# Tuning a helical minibinder against glutaredoxin

The target is a glutaredoxin from Gammaproteobacteria, and the binder is an 81-residue helical protein.

Target sequence: MKILEKIKNQISSNNIIIYMKGSPNNPKCGFSSKAVKIISYYTNKFVYIDVLENENIRSFLPQYSHWPTFPQIWINGKFIGGCDIIVKMFNNGELKKMINNKK

Starting design: MSEKREELLKLIEEIWEDDPSIEEDFAKAAFGTSRPEELEKNARRKLLKALKKRKVSEEDGKEVEKIFLESFREVLKIRRQ

Structure prediction before any mutation:
Amino acid sequence: MKILEKIKNQISSNNIIIYMKGSPNNPKCGFSSKAVKIISYYTNKFVYIDVLENENIRSFLPQYSHWPTFPQIWINGKFIGGCDIIVKMFNNGELKKMINNKK
Amino acid sequence: MSEKREELLKLIEEIWEDDPSIEEDFAKAAFGTSRPEELEKNARRKLLKALKKRKVSEEDGKEVEKIFLESFREVLKIRRQ
Repeated sequence: MKILEKIKNQISSNNIIIYMKGSPNNPKCGFSSKAVKIISYYTNKFVYIDVLENENIRSFLPQYSHWPTFPQIWINGKFIGGCDIIVKMFNNGELKKMINNKK
Repeated sequence: MSEKREELLKLIEEIWEDDPSIEEDFAKAAFGTSRPEELEKNARRKLLKALKKRKVSEEDGKEVEKIFLESFREVLKIRRQ
């Protein structure tokens, strides 16, 4: 239960949080790399968690989100998707609106 | 927390990384068509094929399939919020 509370606090405390493999400057997975580049195109005001350095989060977050892979993008407390969903939202303009909507 | 469930989630993660078209089917279902059931069937078929190729036991395969379907249903909610 402590890990669930930690995850909930991370998600509620940060407007944009990316759970990824590696870091924005050194991604360890092509999917994580693409997702963070897309978010970085619109903003530098996001938080990341490297799940390769946080195995308890890597193990528990998929059960909480019902999404089995990384990256996982959370915006304003809500699970938005993984890499392919973010690409589609980027291409159709929805991501820009979502990032700018709650200023 | 089940240690078996953790193993199976990691297996699903590996399968999606080996075949990125599975996540593409999920994304298409969220954005593309009013017929997400066909995309679910396509993604499930790819999953089952990957489980057989990896020689996953029948019991583990049934649990993986259950987890997979739950994930698919959650992705359909993304566009509604």

Every structure and outcome here comes from computational prediction, not from measurement at the bench.

On binder helix 1, Glu13 and Glu17 form salt bridges with target Lys21, while Trp16 lies against the target's Trp67–Thr69 loop. Helix 2 sets Glu23 beside target Cys83 and Asp84, and Ala27 and Phe31 against target Ile85 and Lys88. Helix 4 reaches target His66, Phe79 and Glu94. Each variant mutates the best binder so far, called the parent, and is compared with it.

## 1. Arg79Met

Arg79Met is expected to reduce affinity. The arginine forms a salt bridge with target Glu94, whereas methionine rests against target Ile80 and Ile85. The new nonpolar contact apparently does not repay the lost charge pair.

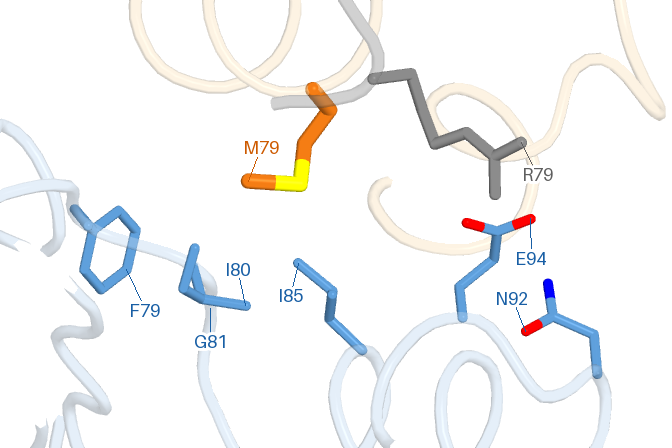
Arg79Met, with the old side chain in gray, the new one in orange, and target residues including Ile80, Ile85 and Glu94 in blue. These views use one predicted model apiece and draw its polar contacts as dashes; the text goes by what most predictions agree on, which may be fewer bonds.

## 2. Glu6Leu

Glu6Leu leaves predicted affinity about the same. Glutamate in this helix 1 position leans on target Ser59, and leucine only grazes target Ser59 and Phe60, probably burying too little surface to help. The parent is kept.

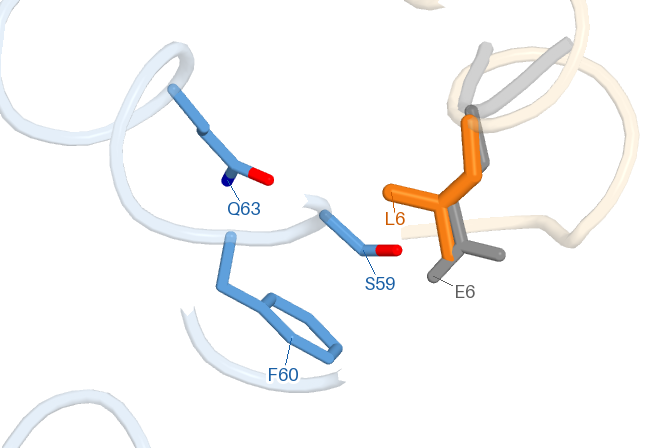
Glu6Leu beside target Ser59, Phe60 and Gln63.

## 3. Ala27Gln and Arg79Lys

With Ala27Gln and Arg79Lys together, the modelled interaction gets much weaker, and the binder can no longer be placed reliably. In the parent, Ala27 nestles against target Asp84, Ile85 and Lys88, where glutamine may not fit. Lysine keeps the charge at 79 but may reach target Glu94 less well. Either mutation could be responsible.

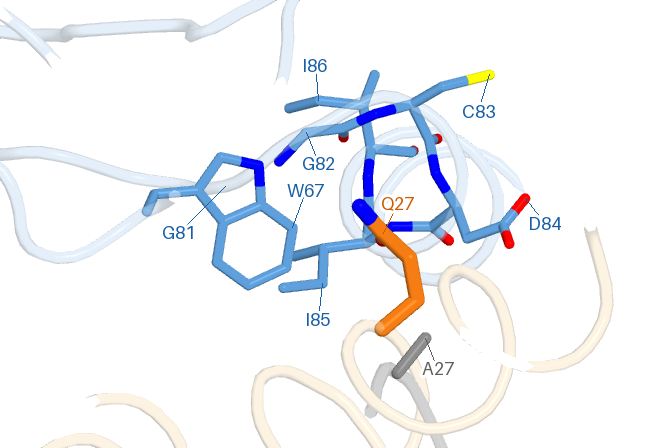
Ala27Gln laid onto the parent's pose, near target Cys83, Asp84 and Ile85.

## 4. Glu74Phe

Glu74Phe is expected to enhance affinity, and this variant becomes the parent. From helix 4, glutamate touches only target His66, while phenylalanine also reaches target Phe79. A ring plausibly suits these aromatic neighbors better than a carboxylate does. Elsewhere, binder Leu9 and Ser71 gain contact with target Pro68, and binder Lys10 with target Arg58, while binder Arg5 and Leu9 let go of target Gln63.

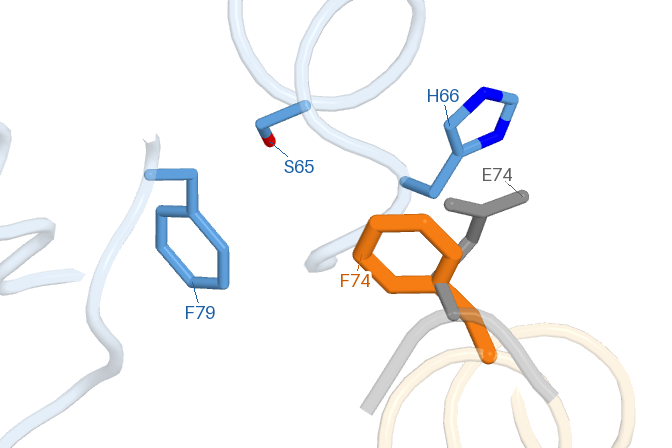
Glu74Phe with target Ser65, His66 and Phe79.

## 5. Glu17Arg

Predicted affinity falls sharply with Glu17Arg. The parent's glutamate pairs with target Lys21 and touches target Phe31, but the variant has no dependable docking arrangement. Reversing the charge probably turns attraction to that lysine into repulsion.

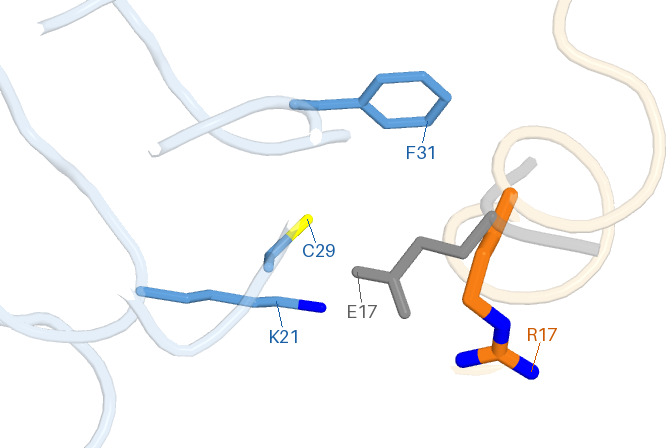
Glu17Arg near target Lys21, Cys29 and Phe31.

## 6. Leu9Phe and Glu17Leu

Combining Leu9Phe with Glu17Leu weakens the modelled interaction. Phe9 keeps leucine's contacts with target Pro62 and Pro68 and adds target Gln63. Leu17 still touches target Phe31 but cannot form the salt bridge to target Lys21. That loss is a likely cause, although the two mutations are not tested separately.

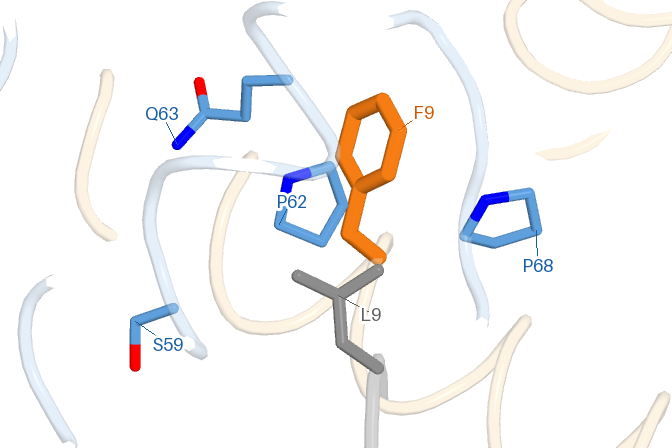
Leu9Phe among target Pro62, Gln63 and Pro68.

## 7. Phe31Leu and Arg79Pro

The pair Phe31Leu and Arg79Pro is expected to reduce affinity. Binder Leu31 retains target Lys88 and Met89 but misses Ile85, which the larger ring reaches. Pro79 gives up the salt bridge to target Glu94 and finds no lasting partner. Proline may also distort helix 4, which would fit binder Phe74 losing target Phe79 and binder Val75 losing target Ile85.

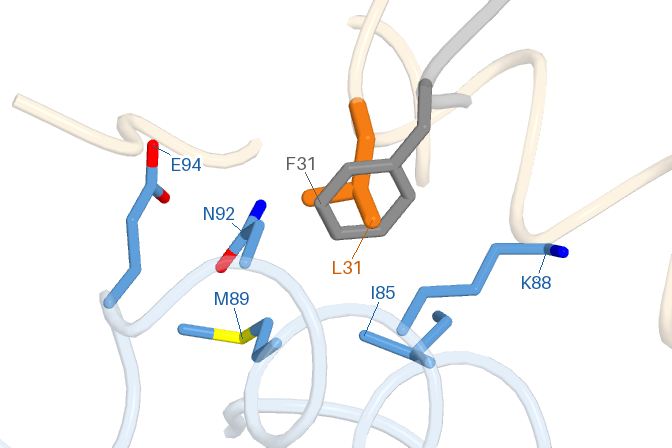
Binder Phe31Leu facing target Ile85, Lys88 and Met89.

## 8. Lys10Arg and Ala27Leu

Lys10Arg with Ala27Leu makes the modelled interaction far weaker. Arg10 keeps lysine's salt bridge to target Glu55 and adds a hydrogen bond to target Ser59. Leu27 touches only target Lys88, losing alanine's contacts with Asp84 and Ile85, and the backbone hydrogen bond between binder Glu24 and target Asp84 disappears. This pattern suggests that the bulkier leucine props helix 2 away from the surface.

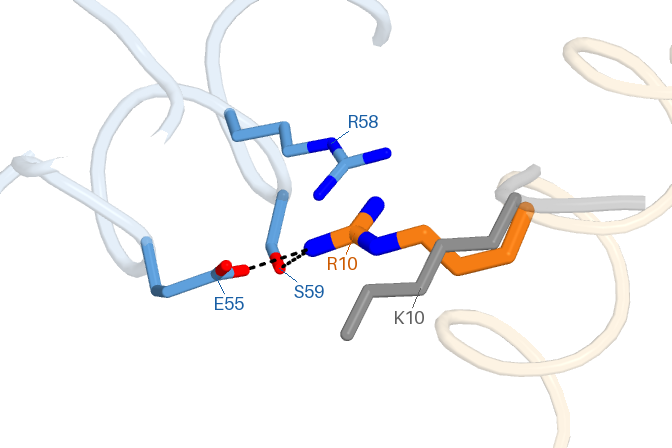
Lys10Arg with target Glu55, Arg58 and Ser59.

## 9. Phe31Gln

Phe31Gln is expected to reduce affinity greatly. The binder's phenylalanine covers target Ile85, Lys88 and Met89, and with glutamine the prediction yields no trustworthy complex. This patch is largely nonpolar, counting the lysine's hydrocarbon stem, so an amide is presumably a poor replacement for the ring.

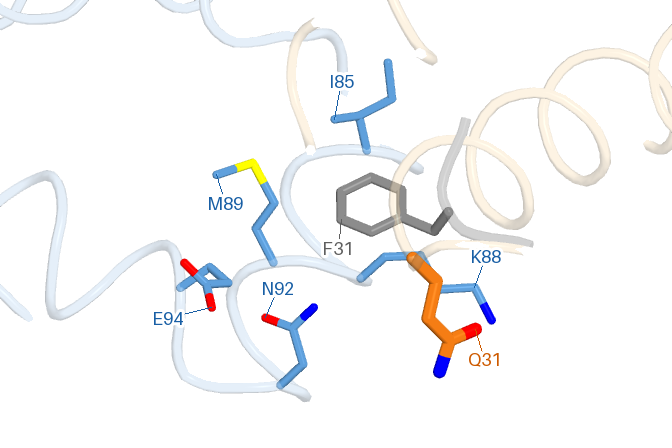
Binder Phe31Gln beside target Ile85, Lys88 and Met89.

## 10. Trp16Phe and Glu17Gln

When Trp16Phe accompanies Glu17Gln, the modelled interaction gets weaker. Phe16 stays on target Pro68 and Thr69 but loses Trp67. Gln17 merely brushes target Lys21 and Phe31. Glutamine has nearly the shape of glutamate without its charge, so the missing salt bridge is again a suspect, though the smaller ring could contribute.

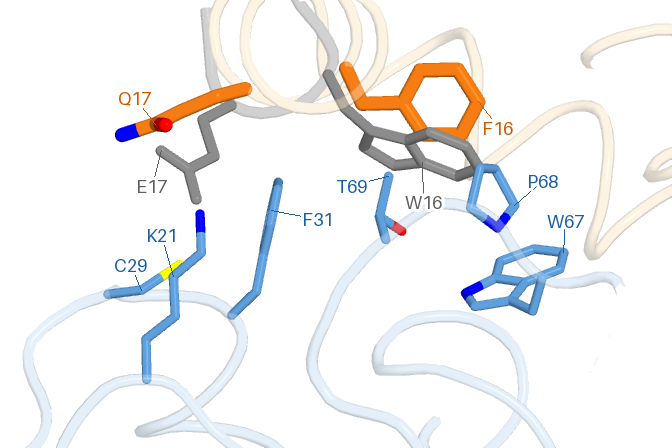
Trp16Phe and Glu17Gln with target Lys21, Phe31, Trp67, Pro68 and Thr69.

## 11. Met1Glu

Met1Glu lowers predicted affinity. At the binder's N-terminus, methionine lies on target Ser59 and Phe60, whereas glutamate makes no persistent contact. Even a terminal residue seems to supply useful nonpolar packing. Binder Phe74 also loses target Phe79, a change the local contacts do not explain.

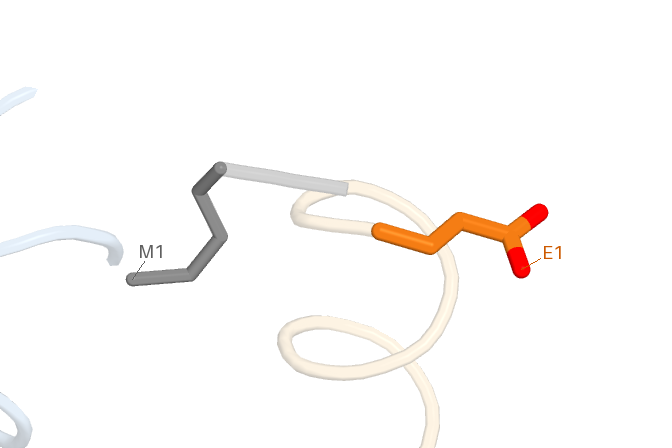
Met1Glu, with the old binder laid onto the new pose and no target residue near enough to draw.

## 12. Trp16Phe and Glu24Lys

With Trp16Phe and Glu24Lys, the modelled interaction gets stronger, and both mutations are carried forward. Binder Glu24 offers target Asp84 a backbone hydrogen bond, whereas Lys24 forms a salt bridge with it. Of tryptophan's contacts on the target loop, Phe16 keeps only Thr69 in this model, and binder Glu13 gains target Phe70. Charge complementarity at 24 is an appealing explanation, but neither mutation is tried alone.

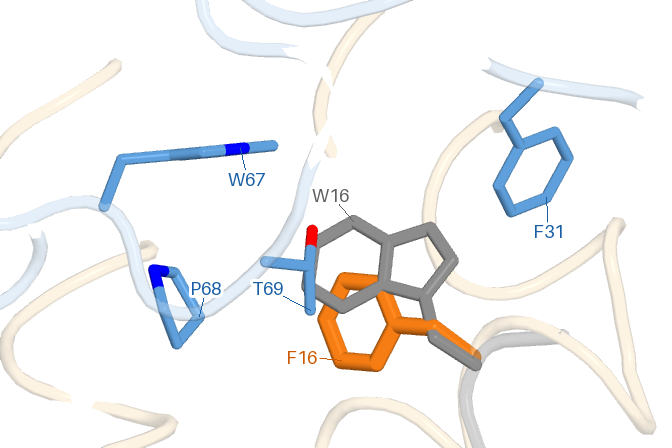
Trp16Phe near target Phe31, Trp67, Pro68 and Thr69.

## 13. Pro20Leu

Pro20Leu is expected to reduce affinity. Both residues sit against target Phe31, so the contacts leave the result unexplained. Proline's rigid backbone may help set the geometry at the start of helix 2.

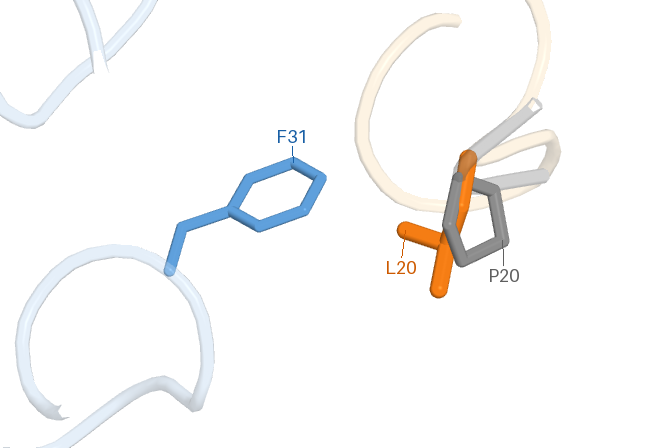
Pro20Leu next to target Phe31.

## 14. Glu23Tyr

The modelled interaction gets weaker with Glu23Tyr. Glutamate hydrogen bonds to the backbone of target Cys83 and Asp84, despite the nearby negative charge of that aspartate. Tyrosine keeps the packing against target Trp67 and Asp84, adds target Phe31 and hydrogen bonds to target Thr69, but forfeits the backbone bonds. Those appear to be worth more than the added contacts.

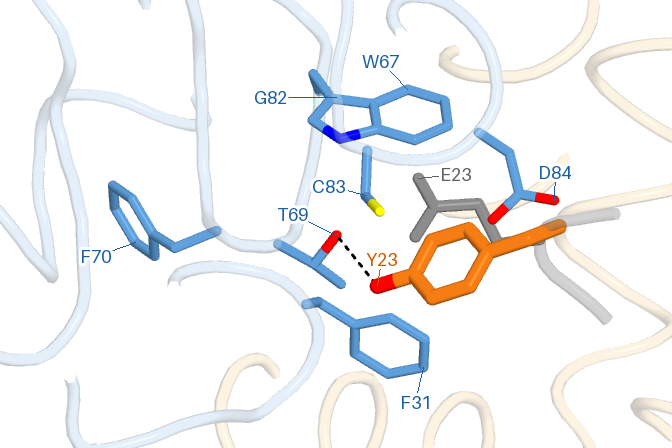
Glu23Tyr among target Phe31, Trp67, Thr69, Cys83 and Asp84.

## 15. Glu17Trp

Glu17Trp brings a large drop in predicted affinity. Tryptophan lies against target Cys29 and Phe31, but the salt bridge to target Lys21 is gone. Binder Lys10 and Glu13 also lose packing contacts, hinting that the large ring disturbs helix 1. Variants with arginine, leucine, glutamine or tryptophan here all fare worse, which suggests that the negative charge matters.

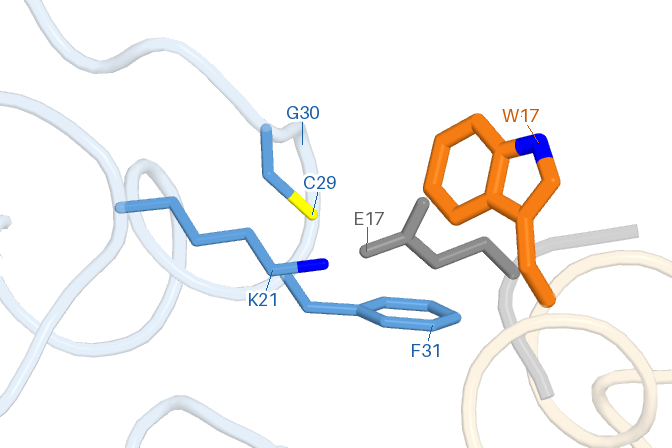
Glu17Trp with target Lys21, Cys29 and Phe31.

## 16. Lys10Arg

On its own, Lys10Arg is expected to enhance affinity, and it joins the parent. Like lysine, arginine pairs with target Glu55 and lies along the positively charged target Arg58. Its broader guanidinium group also allows a hydrogen bond to target Ser59, the likely source of the gain. This points to Ala27Leu as the trouble in variant 8, although the parents differ.

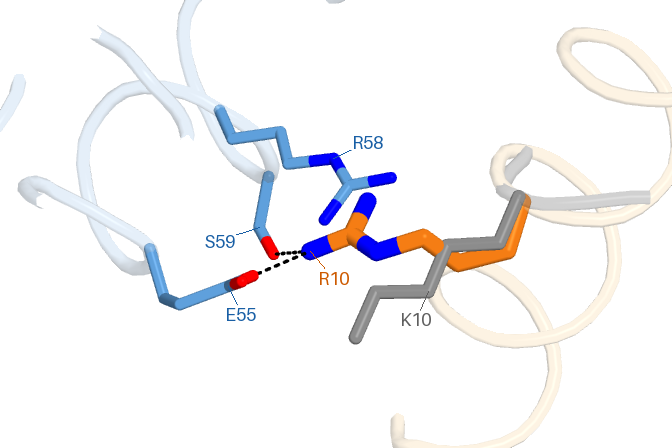
Lys10Arg beside target Glu55, Arg58 and Ser59.

## 17. Glu23Ile and Ile78Trp

Together, Glu23Ile and Ile78Trp weaken the modelled interaction severely. Ile23 retains only target Trp67, losing the hydrogen bonds to the target backbone. Trp78 keeps target Phe79 and adds Ile80, while binder Phe16 and Ala27 lose target Trp67 and Ile85, respectively. Variant 14 makes the loss of Glu23 a probable cause, but the bulk at 78 may share the blame.

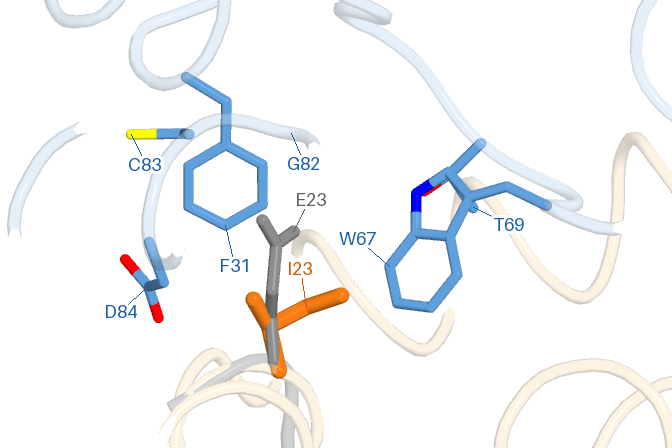
Glu23Ile near target Trp67, Cys83 and Asp84.

## The best design and what this target wants

Variant 16 is the best overall. It carries Lys10Arg, Trp16Phe, Glu24Lys and Glu74Phe, and its confidently modelled interface is predicted to be far stronger than that of the start.

Final design: MSEKREELLRLIEEIFEDDPSIEKDFAKAAFGTSRPEELEKNARRKLLKALKKRKVSEEDGKEVEKIFLESFRFVLKIRRQ

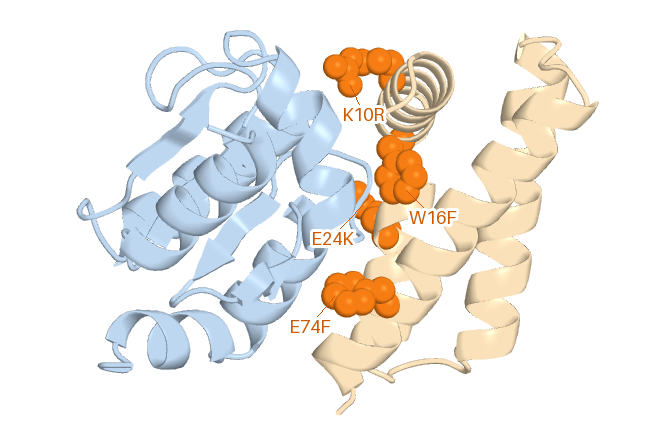
The final complex, with the target in pale blue, the binder in pale orange, and side chains that differ from the start as orange spheres.

The predictions favor closely matched polar groups. On helix 1, they favor glutamate at 17 for target Lys21, and arginine at 10 for target Glu55 and Ser59. Binder Glu13 bridges target Lys21 and Arg58, though it is never varied. On helix 2, they favor glutamate at 23 for the backbone of target Cys83 and Asp84. Lysine at 24, facing that aspartate, is favored in combination with phenylalanine at 16, which touches target Trp67 and Thr69 in the final model.

For packing, the predictions favor phenylalanine at binder position 31 over target Ile85, Lys88 and Met89, along with a small residue at 27, proline at 20 and methionine at 1. On helix 4, they prefer phenylalanine at 74 against target His66, and arginine over methionine at 79. The reasons there are less certain, since the final model shows neither binder Phe74 touching target Phe79 nor the salt bridge to target Glu94.

The changes to avoid are removing the acids at 17 and 23, placing a polar residue at 31 and, probably, enlarging residue 27. In these models, variants that trade a salt bridge or backbone hydrogen bonds for more hydrophobic side chains consistently fall behind their parent.